# Design Review: A Nanobody Against Bacterial Glutaredoxin

The target is glutaredoxin from bacteria, and the binder is a nanobody.

Target sequence, numbered from 1 along the chain: MDAQEQIREQITQSPVVLYMKGSPAMPQCGFSSTAVQLLRACGVREFVSVNVLESPEIRQGIKDFSNWPTIPQLYVKGEFVGGCDIMREMYASGELQQLLGGLGPN

Starting nanobody, also numbered from 1 straight along the chain: QVQLVESGGGLVQPRGSLRLSCAASGFTVRTRAMSWYRQAPGKEREMVSTITGYGGATNYSDSVKGRFTISRDNAKNTVYLHMNSLKPEDTAVYYCNAGSPYDNPWGQGTQVTVSS

The predicted pose of the binder on its target:
């Protein structure tokens, strides 16, 4: 399965998917750490995370998939939302909370 | 259903300008990443530019950086590609797409022809 097909399956299998450096328990960069904290602040305790440091193919593949050059990348309901800076801006405005409000733990 | 309609293409002289439009229906462009692609005859479709949903951050391919500008009008549910300093190499059919091109349909595109 090539990287684009794998990413497509990953983002369609969960309502919230975060591509990041490291894991939610041990983020490996400040931007990825901030993205995790923002998701938790919105009440999203259970989400799929993909550690791009474990796969160069996925790391490059997700940048190609989204046409976006940086990590982290947030996907909600299969759609690319943005990276850390966009998530931070959406949190400050309340829009991240609105986007994620129906997607918290069940 | 998601629907994207590209328009604004045409024949233009080198170093000329065009503005392409991508009118969306079935979803709002405000919260969704939108991209322009192009495909020249005999070539694979290539990314040209992307604009994120909220926040409006942009990314460009190296071949168009500094010459093209992507923008969005949320009230019209429309994304634009402003093309300046056009070159014969920019001749292609231009397509817009929402989010991942794998999960969203392509429109018919709009032909841009830069005469030599």
């Amino acid at each position: 399965m090539d990287a684009q097909e794998q990413i497509r399956e990953q983002i369609t299998q969960s309502p919230v998917v975060l591509y990041m450096k490291g894991s939610p328990a041990m983020p490996q960069c400040g931007f990825s750490s901030t993205a995790v904290q923002l998701l938790r602040a919105c009440g999203v305790r259970e989400f799929v995370s993909v550690n791009v440091l474990e796969s160069p193919e996925i790391r490059q593949g997700i940048k190609d998939f989204s046409n976006w050059p940086t990590i982290p990348q947030l996907y909600v309901k299969g759609e690319f939302v943005g990276g850390c800076d966009i998530m931070r801006e959406m949190y400050a405005s309340g829009e991240l909370q609105q986007l994620l409000g129906g997607l918290g733990p069940n | 259903q998601v629907q994207l309609v590209e328009s604004g293409g045409g024949l233009v002289q080198p170093r000329g300008s065009l503005r392409l439009s991508c009118a969306a229906s079935g979803f709002t462009v405000r919260t969704r990443a939108m991209s322009w692609y192009r495909q020249a005859p005999g070539k694979e479709r290539e990314m040209v530019s992307t604009i994120t949903g909220y926040g409006g951050a942009t990314n460009y391919s190296d071949s168009v950086k500094g010459r093209f500008t992507i923008s969005r009008d949320n009230a019209k549910n429309t994304v634009y590609l402003h093309m300046n300093s056009l070159k014969p190499e920019d001749t292609a059919v231009y397509y817009c797409n929402a989010g991942s091109p794998y999960d969203n349909p392509w429109g018919q595109g709009t032909q841009v022809t830069v005469s030599s």

The structures and binding effects described here are all model predictions, not measurements, and experiments could disagree with them.

## CDR loops over Trp68, Met90 and Arg8

Round 1 makes three mutations to the starting design, which is the first baseline: threonine 52 to valine and tyrosine 54 to leucine in CDR2, and glycine 99 to alanine in CDR3. The combination is predicted to destabilize the complex severely, so the baseline stays. In the baseline, the binder's Thr52 rests against Trp68 of the target and Tyr54 against Met90, while Gly99 only grazes Glu79. With the mutations, the model no longer finds a dependable placement for the nanobody. Leucine lacks tyrosine's aromatic ring, which may weaken the contact at Met90, but three simultaneous changes leave the blame unassigned.

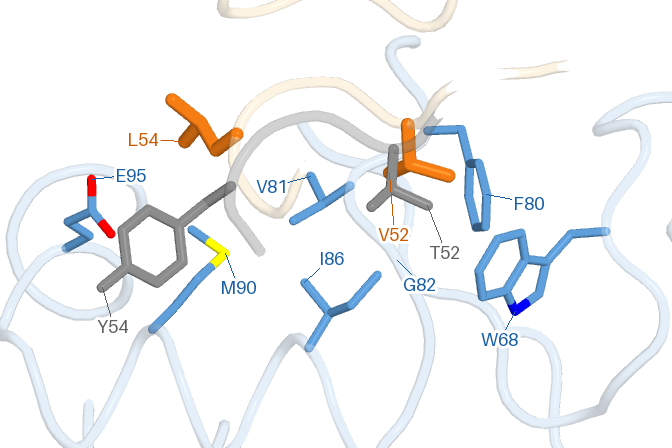
Close-up of threonine 52 to valine and tyrosine 54 to leucine, with the old side chains in gray, the new ones in orange, and target residues including Trp68, Ile86 and Met90 in blue. In every panel, a dashed line is a polar contact in that particular model; the text follows the consensus of the predictions, so the two can differ.

Round 2 pairs alanine 33 to leucine in CDR1 with tyrosine 102 to tryptophan in CDR3. The modelled interaction gets much weaker, and the baseline is kept. Ala33 sits lightly by the target's Phe80, and Tyr102 lies against Arg8. Both replacements are bulkier than the originals, so crowding is a plausible cause. The predicted pose is too uncertain to show which position suffers.

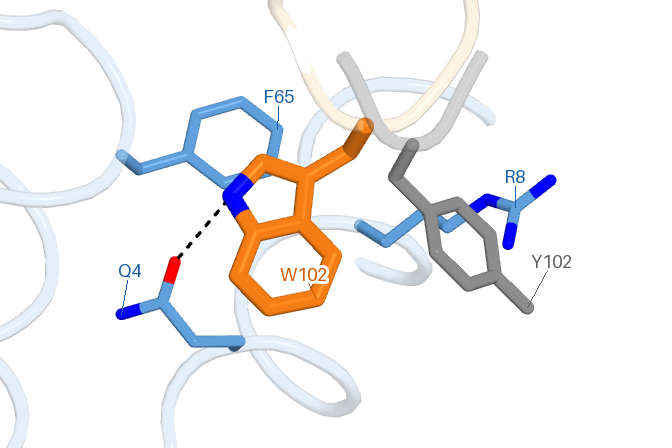
Close-up of tyrosine 102 to tryptophan beside target residues Gln4, Arg8 and Phe65.

## The CDR2 tip at Met90

Round 3 tests tyrosine 54 to leucine alone. Computed binding goes down sharply, and the baseline does not change. This single mutation is enough to lose the trusted pose, and with it the baseline's contact between Tyr54 and the target's Met90. Leucine is also nonpolar, so greasiness alone does not seem to suffice here; the likelier loss is the broad aromatic ring.

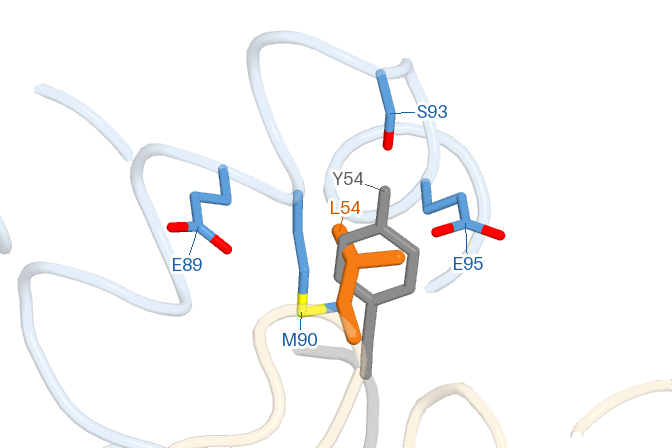
Close-up of tyrosine 54 to leucine beside target residues Glu89, Met90, Ser93 and Glu95.

Round 4 changes two neighbors at the tip, tyrosine 54 to proline and glycine 55 to aspartate. The pair is expected to be a far weaker binder, so the baseline holds. Proline is much smaller than tyrosine and has no aromatic ring to lay on Met90. Gly55 lightly touches the target's Ile86 and Glu89, and a negative charge beside Glu89 is unlikely to help. The two effects cannot be separated, since the model gives no clear bound arrangement.

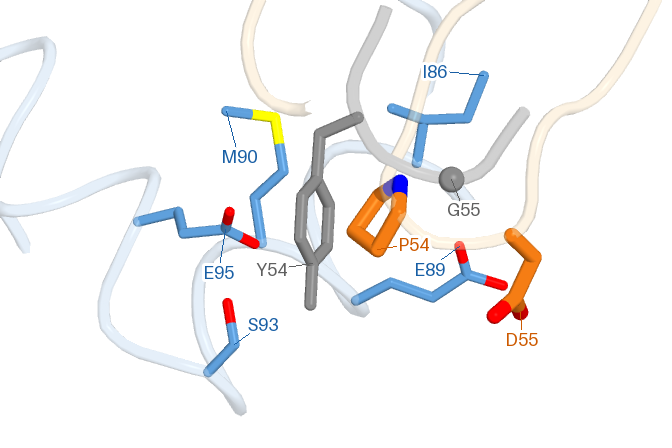
Close-up of tyrosine 54 to proline and glycine 55 to aspartate beside target residues Ile86, Glu89, Met90, Ser93 and Glu95.

Round 5 returns to one position, with tyrosine 54 to arginine. It is predicted to bind more weakly, a plain drop, and is not carried forward. Arginine is long and positively charged, and acidic residues lie nearby on the target, yet the model does not settle on a reliable pose. The charge apparently does not make up for losing the aromatic surface against Met90.

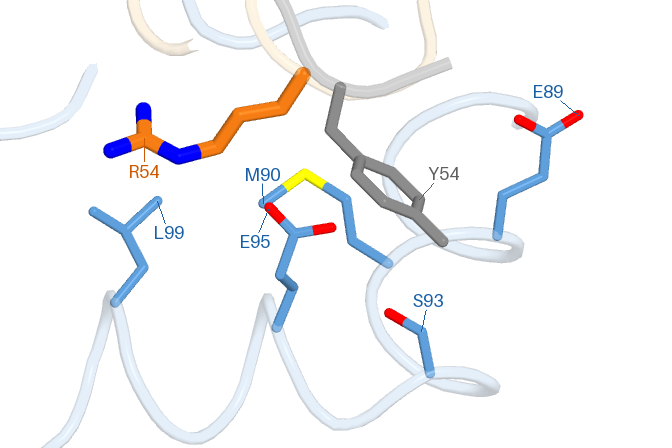
Close-up of tyrosine 54 to arginine beside target residues Glu89, Met90, Ser93, Glu95 and Leu99.

## CDR3 at Arg8 and CDR1 at Asn67

Round 6 combines alanine 33 to glycine in CDR1 with tyrosine 102 to leucine and asparagine 104 to aspartate in CDR3. The trio is predicted to destabilize the complex by a large margin, and the baseline remains. Tyr102 is the one with a substantial baseline contact, against the target's Arg8; Ala33 touches Phe80 only lightly, and Asn104 has no lasting contact. Leucine gives up tyrosine's ring and its polar group, which may matter beside Arg8. Without a dependable pose, the shares of the three mutations stay unknown.

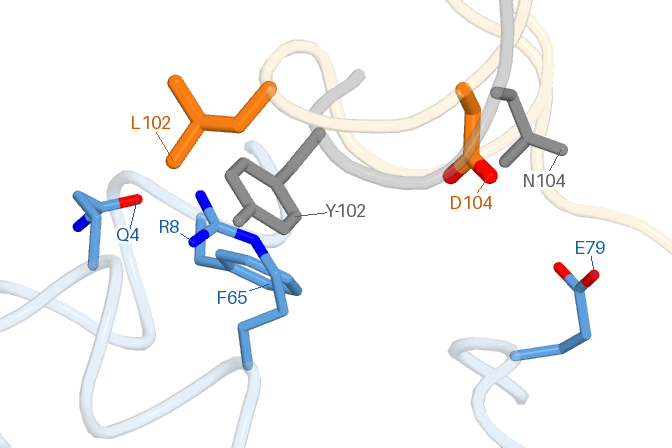
Close-up of tyrosine 102 to leucine and asparagine 104 to aspartate beside target residues Gln4, Arg8, Phe65 and Glu79.

Round 7 is a single mutation in CDR1, serine 35 to alanine. The modelled interaction gets far weaker, so the baseline stands. Ser35 hydrogen-bonds to the target's Asn67. Alanine is similar in size but has no polar group on its side chain, so the lost hydrogen bond is the most likely reason the predicted complex falls apart.

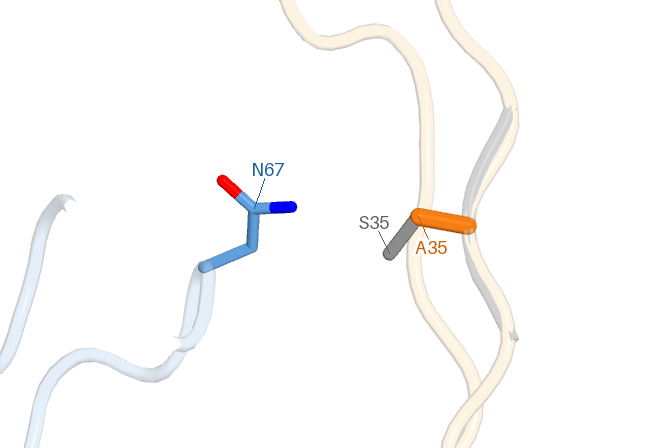
Close-up of serine 35 to alanine beside target residue Asn67, with the variant laid onto the earlier design's pose.

## CDR2 along Trp68

Round 8 makes threonine 52 to phenylalanine in CDR2 and alanine 98 to lysine in CDR3. Computed binding drops heavily, and neither mutation is kept. Thr52 lies against the target's Trp68, while Ala98 has no steady contact with the target. Phenylalanine is much larger than threonine and may not fit in the same space. The lysine could equally be at fault, because the variant has no trustworthy pose to consult.

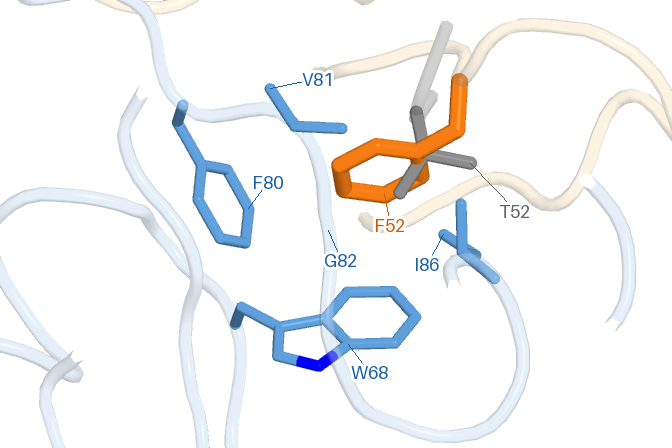
Close-up of threonine 52 to phenylalanine beside target residues Trp68, Phe80, Val81, Gly82 and Ile86.

Round 9 changes three CDR2 residues: threonine 50 to serine, threonine 52 to leucine and alanine 57 to methionine. The set is expected to be a much weaker binder, leaving the baseline in place. Thr50 both touches and hydrogen-bonds to the target's Asn67, and Thr52 and Ala57 both rest on Trp68. Serine keeps the polar group, whereas leucine and methionine add bulk near Trp68, so crowding is possible there. The prediction offers no firm pose to confirm it.

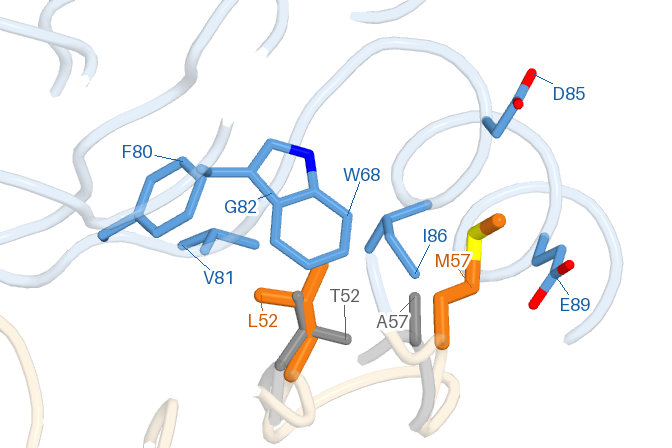
Close-up of threonine 52 to leucine and alanine 57 to methionine beside target residues including Trp68, Asp85, Ile86 and Glu89.

## Arg32 at Glu79 and Gly55 at Ile86

Round 10 tests arginine 32 to isoleucine in CDR1. It is predicted to weaken binding, plainly though not drastically, and the baseline is retained. Arg32 packs against the target's Glu79 and forms a salt bridge with it. Isoleucine carries no charge and cannot replace that salt bridge, which probably explains the loss of a confident placement.

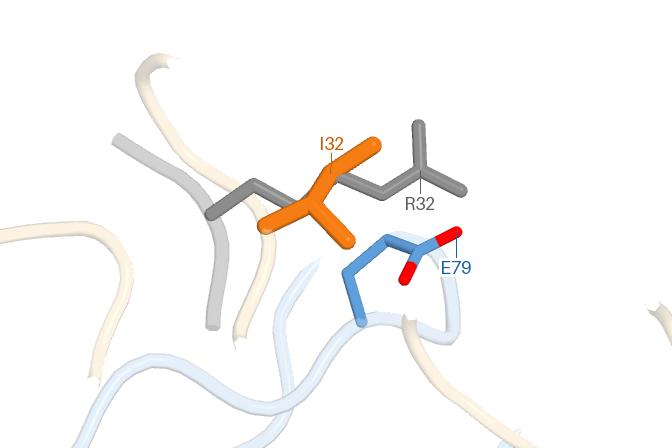
Close-up of arginine 32 to isoleucine beside target residue Glu79.

Round 11 is glycine 55 to valine, at the CDR2 tip. It is predicted to stabilize the complex greatly and becomes the new baseline. Glycine merely brushes the target's Ile86 and Glu89; valine packs against both. A compact nonpolar side chain suits Ile86, so the added contact likely contributes. Elsewhere, the binder's Tyr54 now also reaches Leu99, and Tyr102 packs on Phe65.

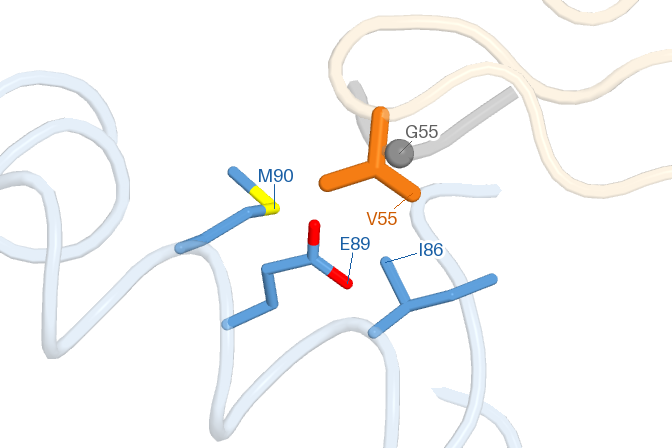
Close-up of glycine 55 to valine beside target residues Ile86, Glu89 and Met90.

## CDR3 along Arg8, Phe65 and Gly78

Round 12 builds on Val55 with alanine 57 to glycine in CDR2 and tyrosine 102 to glutamine in CDR3. The pair is predicted to bind more tightly, a clear gain, and both mutations carry forward. Gln102 gives up tyrosine's packing on the target's Gln4 and Phe65 but hydrogen-bonds to Arg8, a partner that suits its polar side chain. Gly57 touches Trp68 and Ile86 less than alanine did. Tyr54 gains contact with Glu95 and Val55 with Met90, while Thr50 loses its hydrogen bond to Asn67 and Thr52 its packing on Ile86. The contacts do not show which mutation drives the gain.

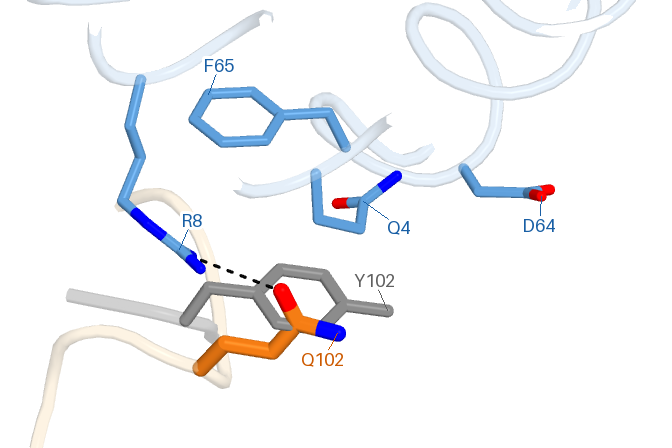
Close-up of tyrosine 102 to glutamine beside target residues Gln4, Arg8, Asp64 and Phe65.

Round 13 adds threonine 50 to alanine in CDR2 with glycine 99 to asparagine and proline 101 to alanine in CDR3. Computed binding goes up clearly again, and this triple becomes the baseline. Asn99 hydrogen-bonds to the target's Arg8 and to the backbone of Phe65, and also packs on Phe65; its polar side chain makes such bonds possible where glycine has none. Ala101 packs on Ile11 and Gly78 and forms a backbone-to-backbone hydrogen bond with Gly78. Ala33 now packs on Phe80, the backbone of Ser100 hydrogen-bonds to Arg8, and Gln102 hydrogen-bonds to the backbone of Lys77. In exchange, Ala50 only lightly touches Asn67 and Arg32 no longer packs on Glu79. The new CDR3 contacts plausibly outweigh those losses, though the three mutations are not tested apart.

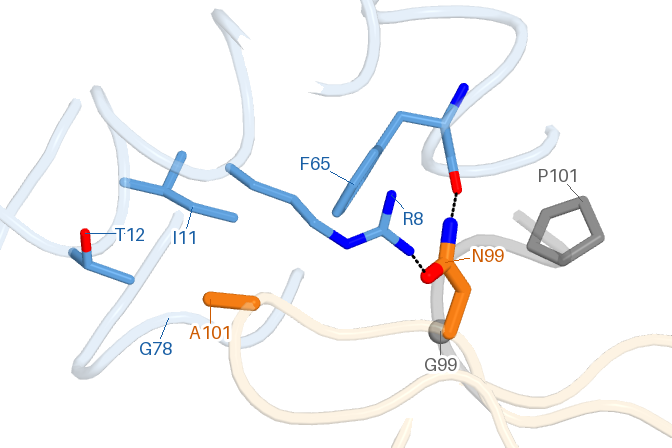
Close-up of proline 101 to alanine and glycine 99 to asparagine beside target residues Arg8, Ile11, Thr12, Phe65 and Gly78, with the old binder laid onto the new pose.

Round 14 mutates tyrosine 54 to glycine in CDR2 and alanine 101 to glycine in CDR3. The double mutant is predicted to bind far more weakly, and the baseline is unchanged. By now Tyr54 packs on the target's Val81, Met90, Glu95 and Leu99, and Ala101 on Ile11 and Gly78. Glycine has no side chain to maintain the packing at either site, a likely cause, but the two losses come together and no reliable pose separates them.

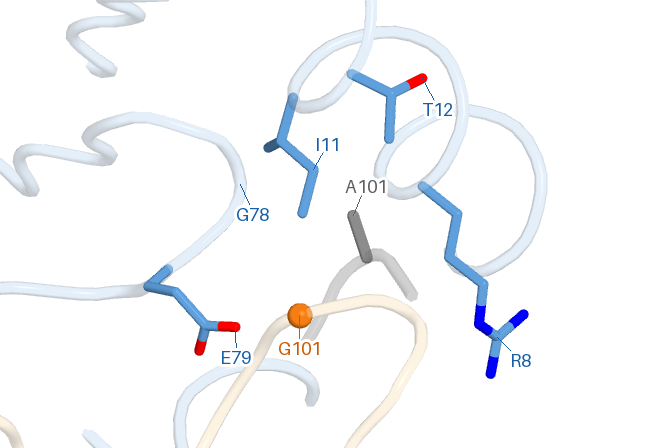
Close-up of alanine 101 to glycine beside target residues Arg8, Ile11, Thr12, Gly78 and Glu79.

Round 15 combines threonine 58 to tyrosine in CDR2 with alanine 101 to valine and asparagine 104 to threonine in CDR3. It is expected to be a weaker binder, by a plain margin, so the baseline stays. Val101 keeps alanine's contacts, including the backbone bond to Gly78, and adds packing on Arg8. Tyr58 still only skims Trp68, and Thr104 loses a light touch on Arg8. Arg32 packs on Glu79 again, and Ser100 hydrogen-bonds to Glu79 but loses its backbone bond to Arg8. Asn99 shifts to Ser66, giving up its hydrogen bond to Arg8 and its packing on Phe65. Those CDR3 losses may explain the drop, but they cannot be pinned on one mutation.

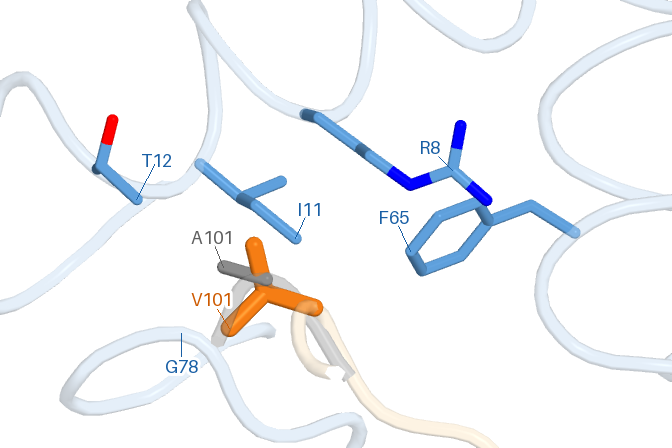
Close-up of alanine 101 to valine beside target residues Arg8, Ile11, Thr12, Phe65 and Gly78.

## CDR2 between Asn67 and Met90

Round 16 changes three CDR2 residues: alanine 50 to tyrosine, tyrosine 54 to histidine and valine 55 to leucine. The modelled interaction gets much weaker, and the baseline is not replaced. Ala50 sits lightly by the target's Asn67, Tyr54 covers Val81, Met90, Glu95 and Leu99, and Val55 packs on Ile86, Glu89 and Met90. Histidine has a smaller ring than tyrosine, and Tyr50 is far bulkier than alanine; either could disturb the fit. With no settled pose, the cause remains open.

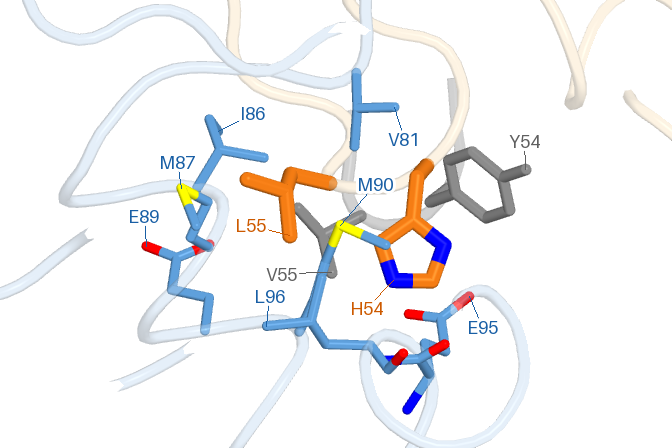
Close-up of tyrosine 54 to histidine and valine 55 to leucine beside target residues including Val81, Ile86, Met90 and Glu95, with the variant laid onto the earlier design's pose.

## The final design and what the target wants

The best design overall is the one from round 13, carrying Ala50, Val55, Gly57, Asn99, Ala101 and Gln102. It is predicted to bind far more tightly than the starting nanobody.

Final nanobody sequence: QVQLVESGGGLVQPRGSLRLSCAASGFTVRTRAMSWYRQAPGKEREMVSAITGYVGGTNYSDSVKGRFTISRDNAKNTVYLHMNSLKPEDTAVYYCNANSAQDNPWGQGTQVTVSS

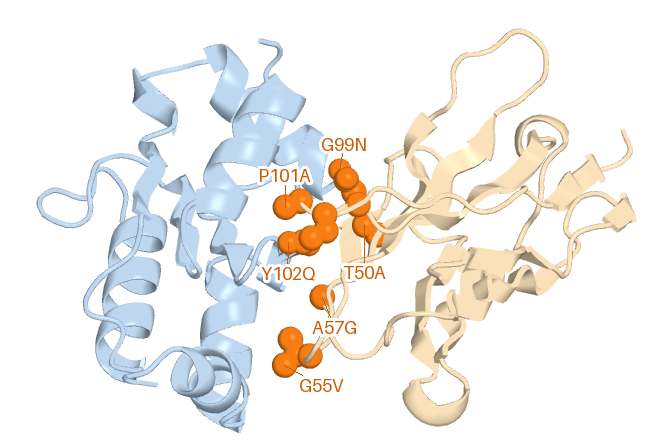
The whole final complex, with the target in pale blue, the binder in pale orange, and side chains that differ from the start shown as orange spheres.

The predictions favor a binder that covers the target's Met90 region with a large aromatic side chain. Tyrosine at binder position 54 fills that role, and both single replacements, leucine and arginine, are predicted to hurt. Beside it, position 55 favors a compact nonpolar residue: valine alone brings a large computed gain against Ile86 and Glu89. Aspartate and leucine there appear only in losing combinations, so the case against them is weaker.

At Asn67, keep the polar serine at position 35, whose removal alone is costly. Near Trp68, threonine 52 is the safe choice; valine, phenylalanine and leucine all fail, though always with other mutations. Small residues at 50 and 57 are compatible with the best design, but their separate value is unknown.

Along Arg8, Phe65 and Gly78, the predictions favor polar side chains at 99 and 102 and a small alanine at 101. Asparagine and glutamine make hydrogen bonds there, but both arrive in combinations, so this advice is less certain. Losing the charge of Arg32 hurts in the starting design, yet Arg32 is not among the main contacts of the final one, so its importance there is untested. Above all, the predictions advise against trading away the Tyr54 ring or the Ser35 hydrogen bond.